# Substitutions in a minibinder against a Vibrionaceae 2Fe-2S iron-sulfur cluster binding domain-containing protein

Target sequence: MFGLFKKIPVDIDDKAYSASKKSTLLRVCLSNGINIQHKCQSGICKKCAVVEHTSQGDITVLACQRIILPTQTNRFSTIK

Starting binder: PSIVDVINQFERATPANFELRVDALEDAVKKASKAEKRQAKVALQRLKRRLEARLKQATGPEDRTERQLIMAKLNIIEDAQQELAKS

Folding the sequences together gives this model.
């Protein structure tokens, strides 16, 4: 209905996943068994940091704050 | 809660509760009476205009998280508007 059946491709550590328009990157990681630190889910503790690969270069984002968008590439690497 | 209340809560959604707020909006739109659909159409259009205005102002790198949340909200609002237009 609200496009919830429409899945958005997400690439994490060179593996392909899918997410809905309402998902955060943290939700995608946790639901797919990807090992990621998380604590507060509010962005304060910064435990959920990952690298996002953008057309302008790599940036650090917080998985708990990064909502999956259909208009973006959604490519990420976990930080070991 | 009224459908207008649900829309107001959706406006204040954070990344942490975004999924919950989307689910509530979908349920409210799905169950909306004829009168509620009229109220929702007006409220969603007003919210859309406010978010678009804020999006035009949020242009710096420090605004990236806010821009992404606004874009996510606009995507859901557009789905809701399409659903309300079917009936």

All structures and effects described here are model predictions, untested by experiment.

## Asparagine in place of Val29

How does the binder fare with this polar substitution in helix 2?

Prediction: The candidate ranks higher and becomes the parent, the design that subsequent substitutions build on. Both side chains touch target Phe2, so the contacts leave the gain unexplained.

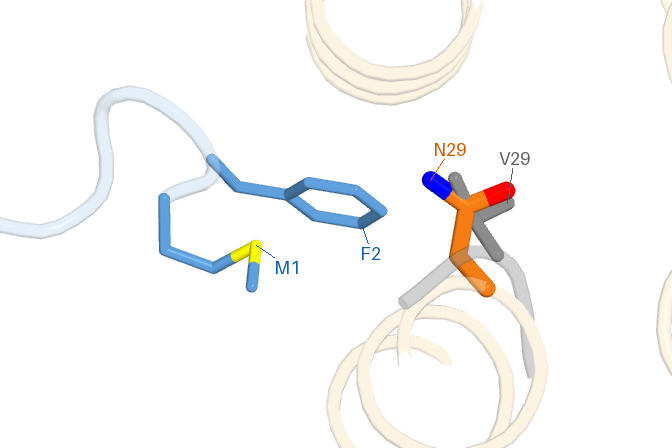
Asparagine in place of Val29 near target Met1 and Phe2, with the old side chain gray, the new orange and target residues blue. The close-ups each come from a single predicted structure, whose polar contacts are dashed; only those that persist from model to model count as bonds in the text.

## Valine in place of Met71

Does a shorter side chain matter here in the binder's helix 4?

Prediction: The rank is essentially unchanged, and the parent stays. Valine meets target Leu69 as methionine does, suggesting that length matters little.

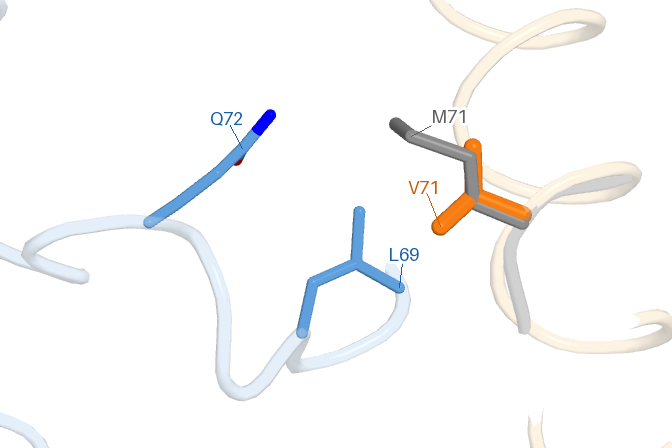
Valine in place of Met71, near target Leu69 and Gln72.

## Isoleucine in place of Asp79

What follows when this helix 4 acid becomes hydrophobic?

Prediction: The substitution is predicted to impair binding severely. Isoleucine still touches target Phe2, but cannot reproduce aspartate's salt bridge to target Lys21 or its hydrogen bond to the target's Gly3 backbone. Those losses probably account for the drop.

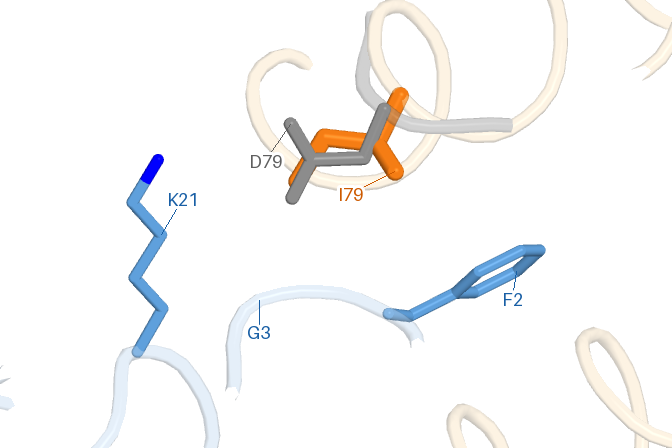
Isoleucine in place of Asp79, near target Phe2, Gly3 and Lys21.

## Tyrosine in place of Arg64

How does an aromatic ring compare with a positive charge in helix 4?

Prediction: The candidate ranks lower. Tyrosine keeps the contact with target Ile59 and reaches Val61, but trades the salt bridge to target Glu52 for a hydrogen bond. Binder Glu19 also loses its salt bridge to target Arg27. The ring's added contacts apparently fail to compensate.

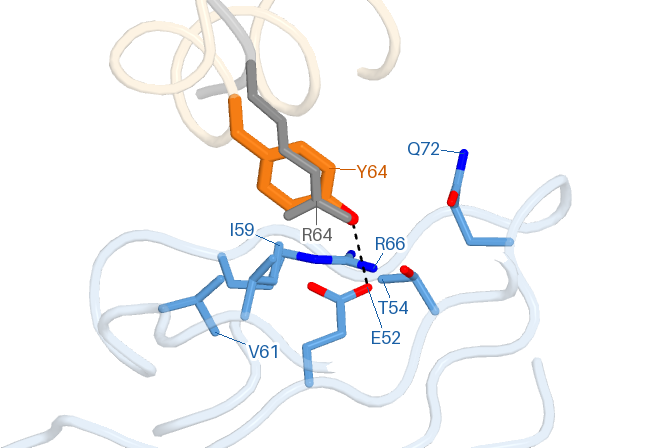
Tyrosine in place of Arg64, near target Glu52, Ile59 and Val61.

## Glutamine in place of Pro15, isoleucine in place of Leu25, methionine in place of Ala80

What do these substitutions in a binder loop, helix 2 and helix 4 do together?

Prediction: They rank far lower. Gln15 adds target Ile67 to proline's contact with Gln65, and Met80 stays against target Phe2, but Ile25 loses leucine's hold on that ring. No single substitution can be blamed.

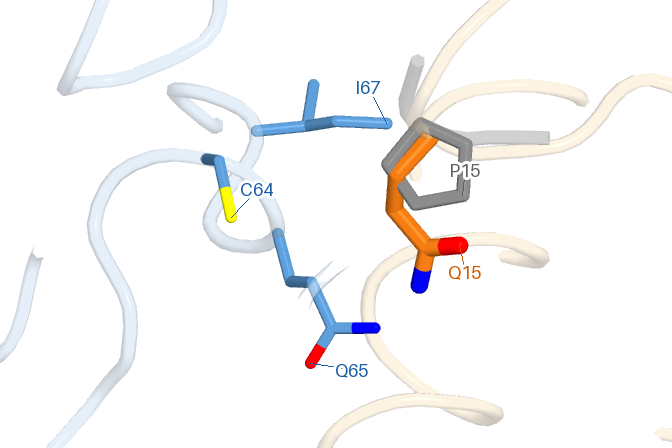
Glutamine in place of Pro15, near target Cys64, Gln65 and Ile67.

## Asparagine in place of Glu19

What is the effect of a shorter, neutral residue here in helix 2?

Prediction: It is predicted to impair binding. Asparagine still touches target Lys22 but lacks the salt bridge to target Arg27, and binder Leu25, Glu26 and Asn29 lose contact with target Phe2. Negative charge may suit this basic patch.

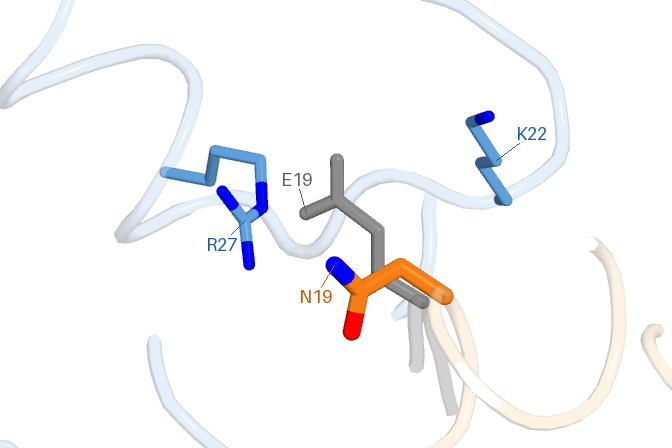
Asparagine in place of Glu19, near target Lys22 and Arg27.

## Lysine in place of Asn29

How does a long, positive side chain fare at this helix 2 site?

Prediction: It ranks below the parent. Lysine keeps the contact with target Phe2, while binder Leu25, Ile76 and Asp79 lose theirs, suggesting that it disturbs the ring's seating.

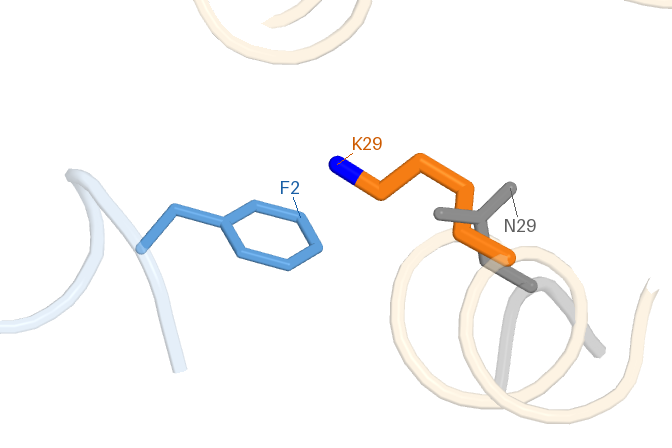
Lysine in place of Asn29, near target Phe2.

## Valine in place of Ala72

What does a branched side chain do here in helix 4?

Prediction: The candidate ranks far lower, with no reliably modelled complex. Alanine lies against target Ile67, possibly too closely to admit anything larger.

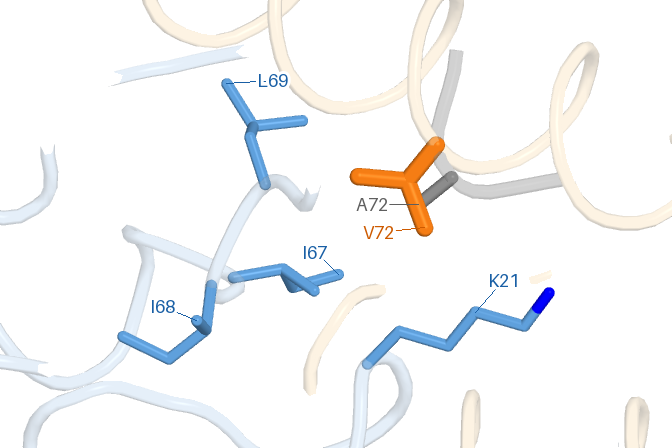
Valine in place of Ala72, near target Lys21, Ile67 and Leu69.

## Phenylalanine in place of Arg64, serine in place of Ile76, threonine in place of Asp79

How does helix 4 respond to this combination?

Prediction: It is predicted to impair binding greatly, and the binder's placement becomes uncertain. The substitutions remove the charges that pair with target Glu52 and Lys21, plus an isoleucine touching target Phe2 and Lys21. Their separate costs are unknown.

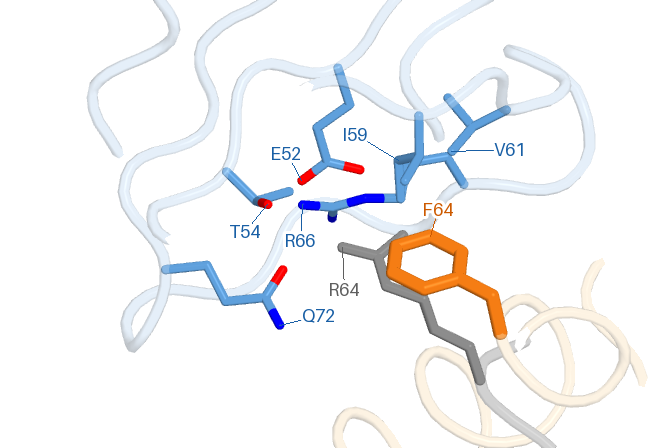
Phenylalanine in place of Arg64, near target Glu52, Ile59 and Arg66.

## Serine in place of Ala72

What happens when this helix 4 methyl gains a hydroxyl?

Prediction: The design ranks lower, though less drastically than with valine. Serine preserves the contact with target Ile67, but a snug, nonpolar site would plausibly disfavor its hydroxyl.

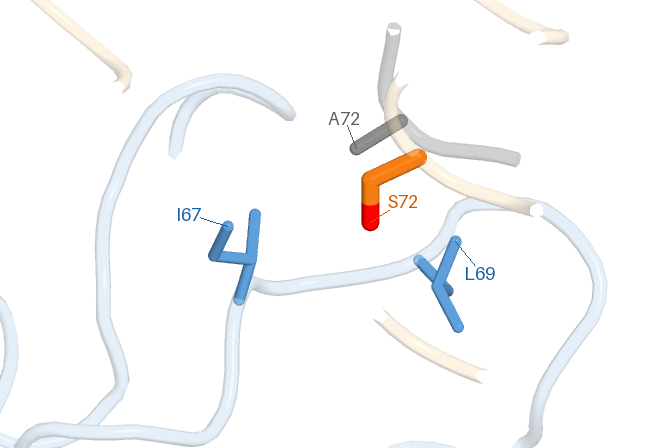
Serine in place of Ala72, near target Ile67 and Leu69.

## Asparagine in place of Gln68

Does shortening this helix 4 amide make a difference?

Prediction: It is predicted to improve binding and is carried forward. Glutamine touches target Arg66 and Leu69 and hydrogen-bonds to Gln72. Asparagine touches target Arg66 and Ile67 and bonds to the Ile67 backbone, perhaps a firmer anchor than a flexible side chain. Meanwhile, binder Arg64 loses both its salt bridge to target Glu52 and its potentially repulsive approach to target Arg66.

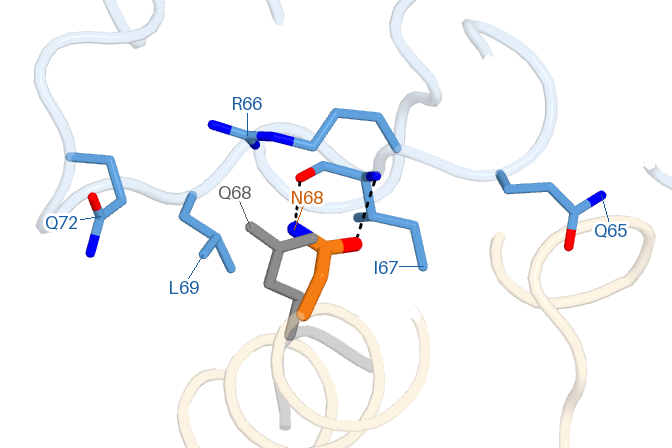
Asparagine in place of Gln68, near target Arg66, Ile67, Leu69 and Gln72.

## Glutamine in place of Glu26, valine in place of Asn29, tyrosine in place of Glu83

What is the joint effect of these substitutions across helices 2 and 4?

Prediction: The candidate ranks about level, so the parent stays. Each position still touches target Phe2. Gln26 adds target Leu4, whereas Tyr83 loses glutamate's contact and backbone hydrogen bond with target Met1. Gains and losses may cancel.

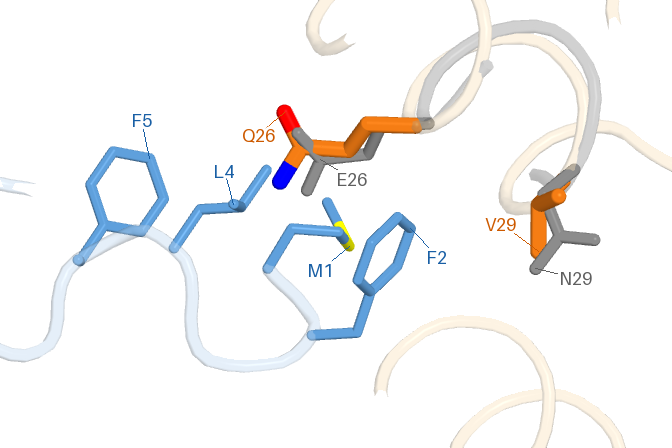
Glutamine in place of Glu26 and valine in place of Asn29, near target Met1, Phe2 and Leu4.

## Tryptophan in place of Glu19, isoleucine in place of Val22, serine in place of Asn68

How do larger residues in helix 2 combine with a smaller one in helix 4?

Prediction: The rank falls steeply, and no dependable binding arrangement emerges. In the parent, these positions pair with target Arg27, touch target Leu4 and Lys22, and bond to the target's Ile67 backbone. Crowding or lost polar interactions could each contribute.

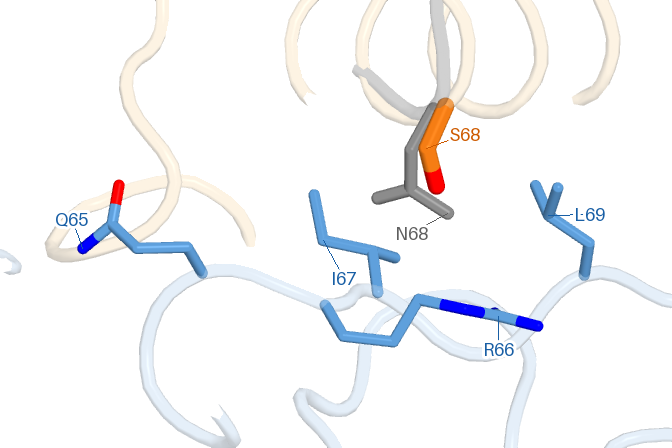
Serine in place of Asn68, overlaid on the parent's pose near target Arg66 and Ile67.

## Histidine in place of Asn75

What does an imidazole ring change here in helix 4?

Prediction: The rank hardly moves, and asparagine is retained. Both residues rest against target Pro70, and histidine finds no new partner.

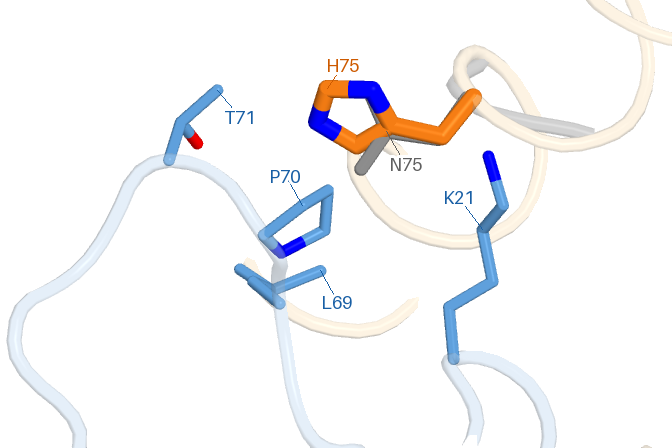
Histidine in place of Asn75, near target Lys21 and Pro70.

## Aspartate in place of Glu19, glutamate in place of Met71, asparagine in place of Lys86

What comes of making the binder more negative across helices 2 and 4?

Prediction: The combination is predicted to improve binding and becomes the parent. Asp19 keeps touching target Lys22 but gives up the salt bridge to Arg27. Glu71 stays against target Leu69, and position 86 makes no consistent contact before or after. Binder Asn75 gains a hydrogen bond to target Lys21, and binder Pro15 reaches target Ile67. The added negative charge may complement this basic target, though no substitution earns individual credit.

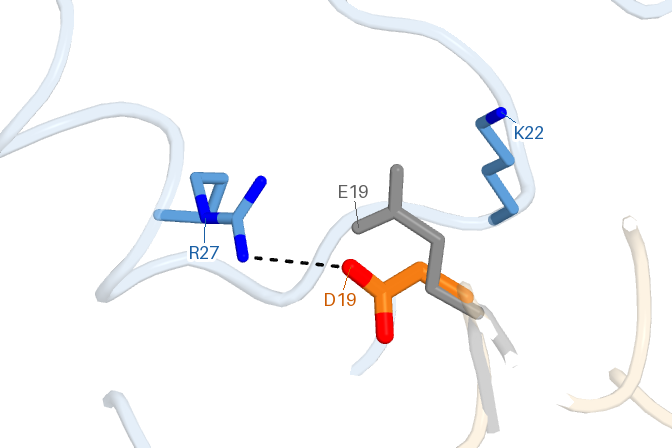
Aspartate in place of Glu19, near target Lys22 and Arg27.

## Threonine in place of Pro15, phenylalanine in place of Ala80, asparagine in place of Glu83

How does the binder fare with these loop and helix 4 substitutions?

Prediction: It ranks lower. Thr15 preserves contacts with target Gln65 and Ile67, and Phe80 with target Phe2. However, Asn83 lacks glutamate's hydrogen bonds to the target's Met1 and Phe2 backbone, and binder Asn75 loses target Lys21. These losses may matter, but the substitutions cannot be judged separately.

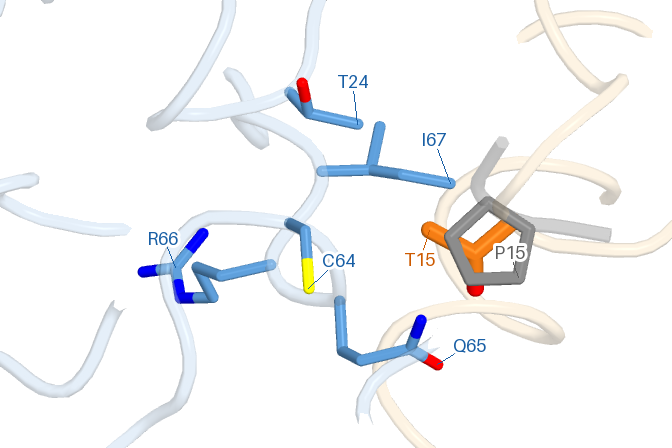
Threonine in place of Pro15, near target Gln65 and Ile67.

## The resulting design

The best design carries Asp19, Asn29, Asn68, Glu71 and Asn86. It ranks far higher than the starting binder, with a confidently modelled interface.

Final binder: PSIVDVINQFERATPANFDLRVDALEDANKKASKAEKRQAKVALQRLKRRLEARLKQATGPEDRTERNLIEAKLNIIEDAQQELANS

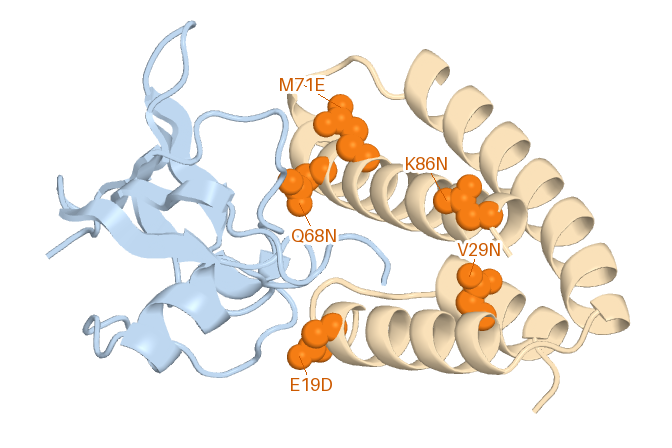
The final complex, with the target pale blue, the binder pale orange and side chains that differ from the start as orange spheres.

## What this target wants

The predictions favor surrounding target Phe2 with binder Leu25, Glu26, Asn29, Ile76, Asp79, Ala80 and Glu83. At position 29, compact asparagine outranks both valine and lysine.

They also favor acids facing the target's lysines: binder Asp79 pairs with Lys21, while binder Asp19 and Asp23 flank Lys22. The salt bridges to target Arg27 and Glu52 appear dispensable, since the best design has neither.

At target Ile67, the preference is for binder Asn68 bonding to the backbone and a small, nonpolar Ala72 alongside, with binder Pro15 and Phe18 completing the contact. Binder positions 71 and 75 appear more tolerant.

The predictions argue against valine or serine at binder position 72, isoleucine at 79, tyrosine at 64 and neutral asparagine at 19.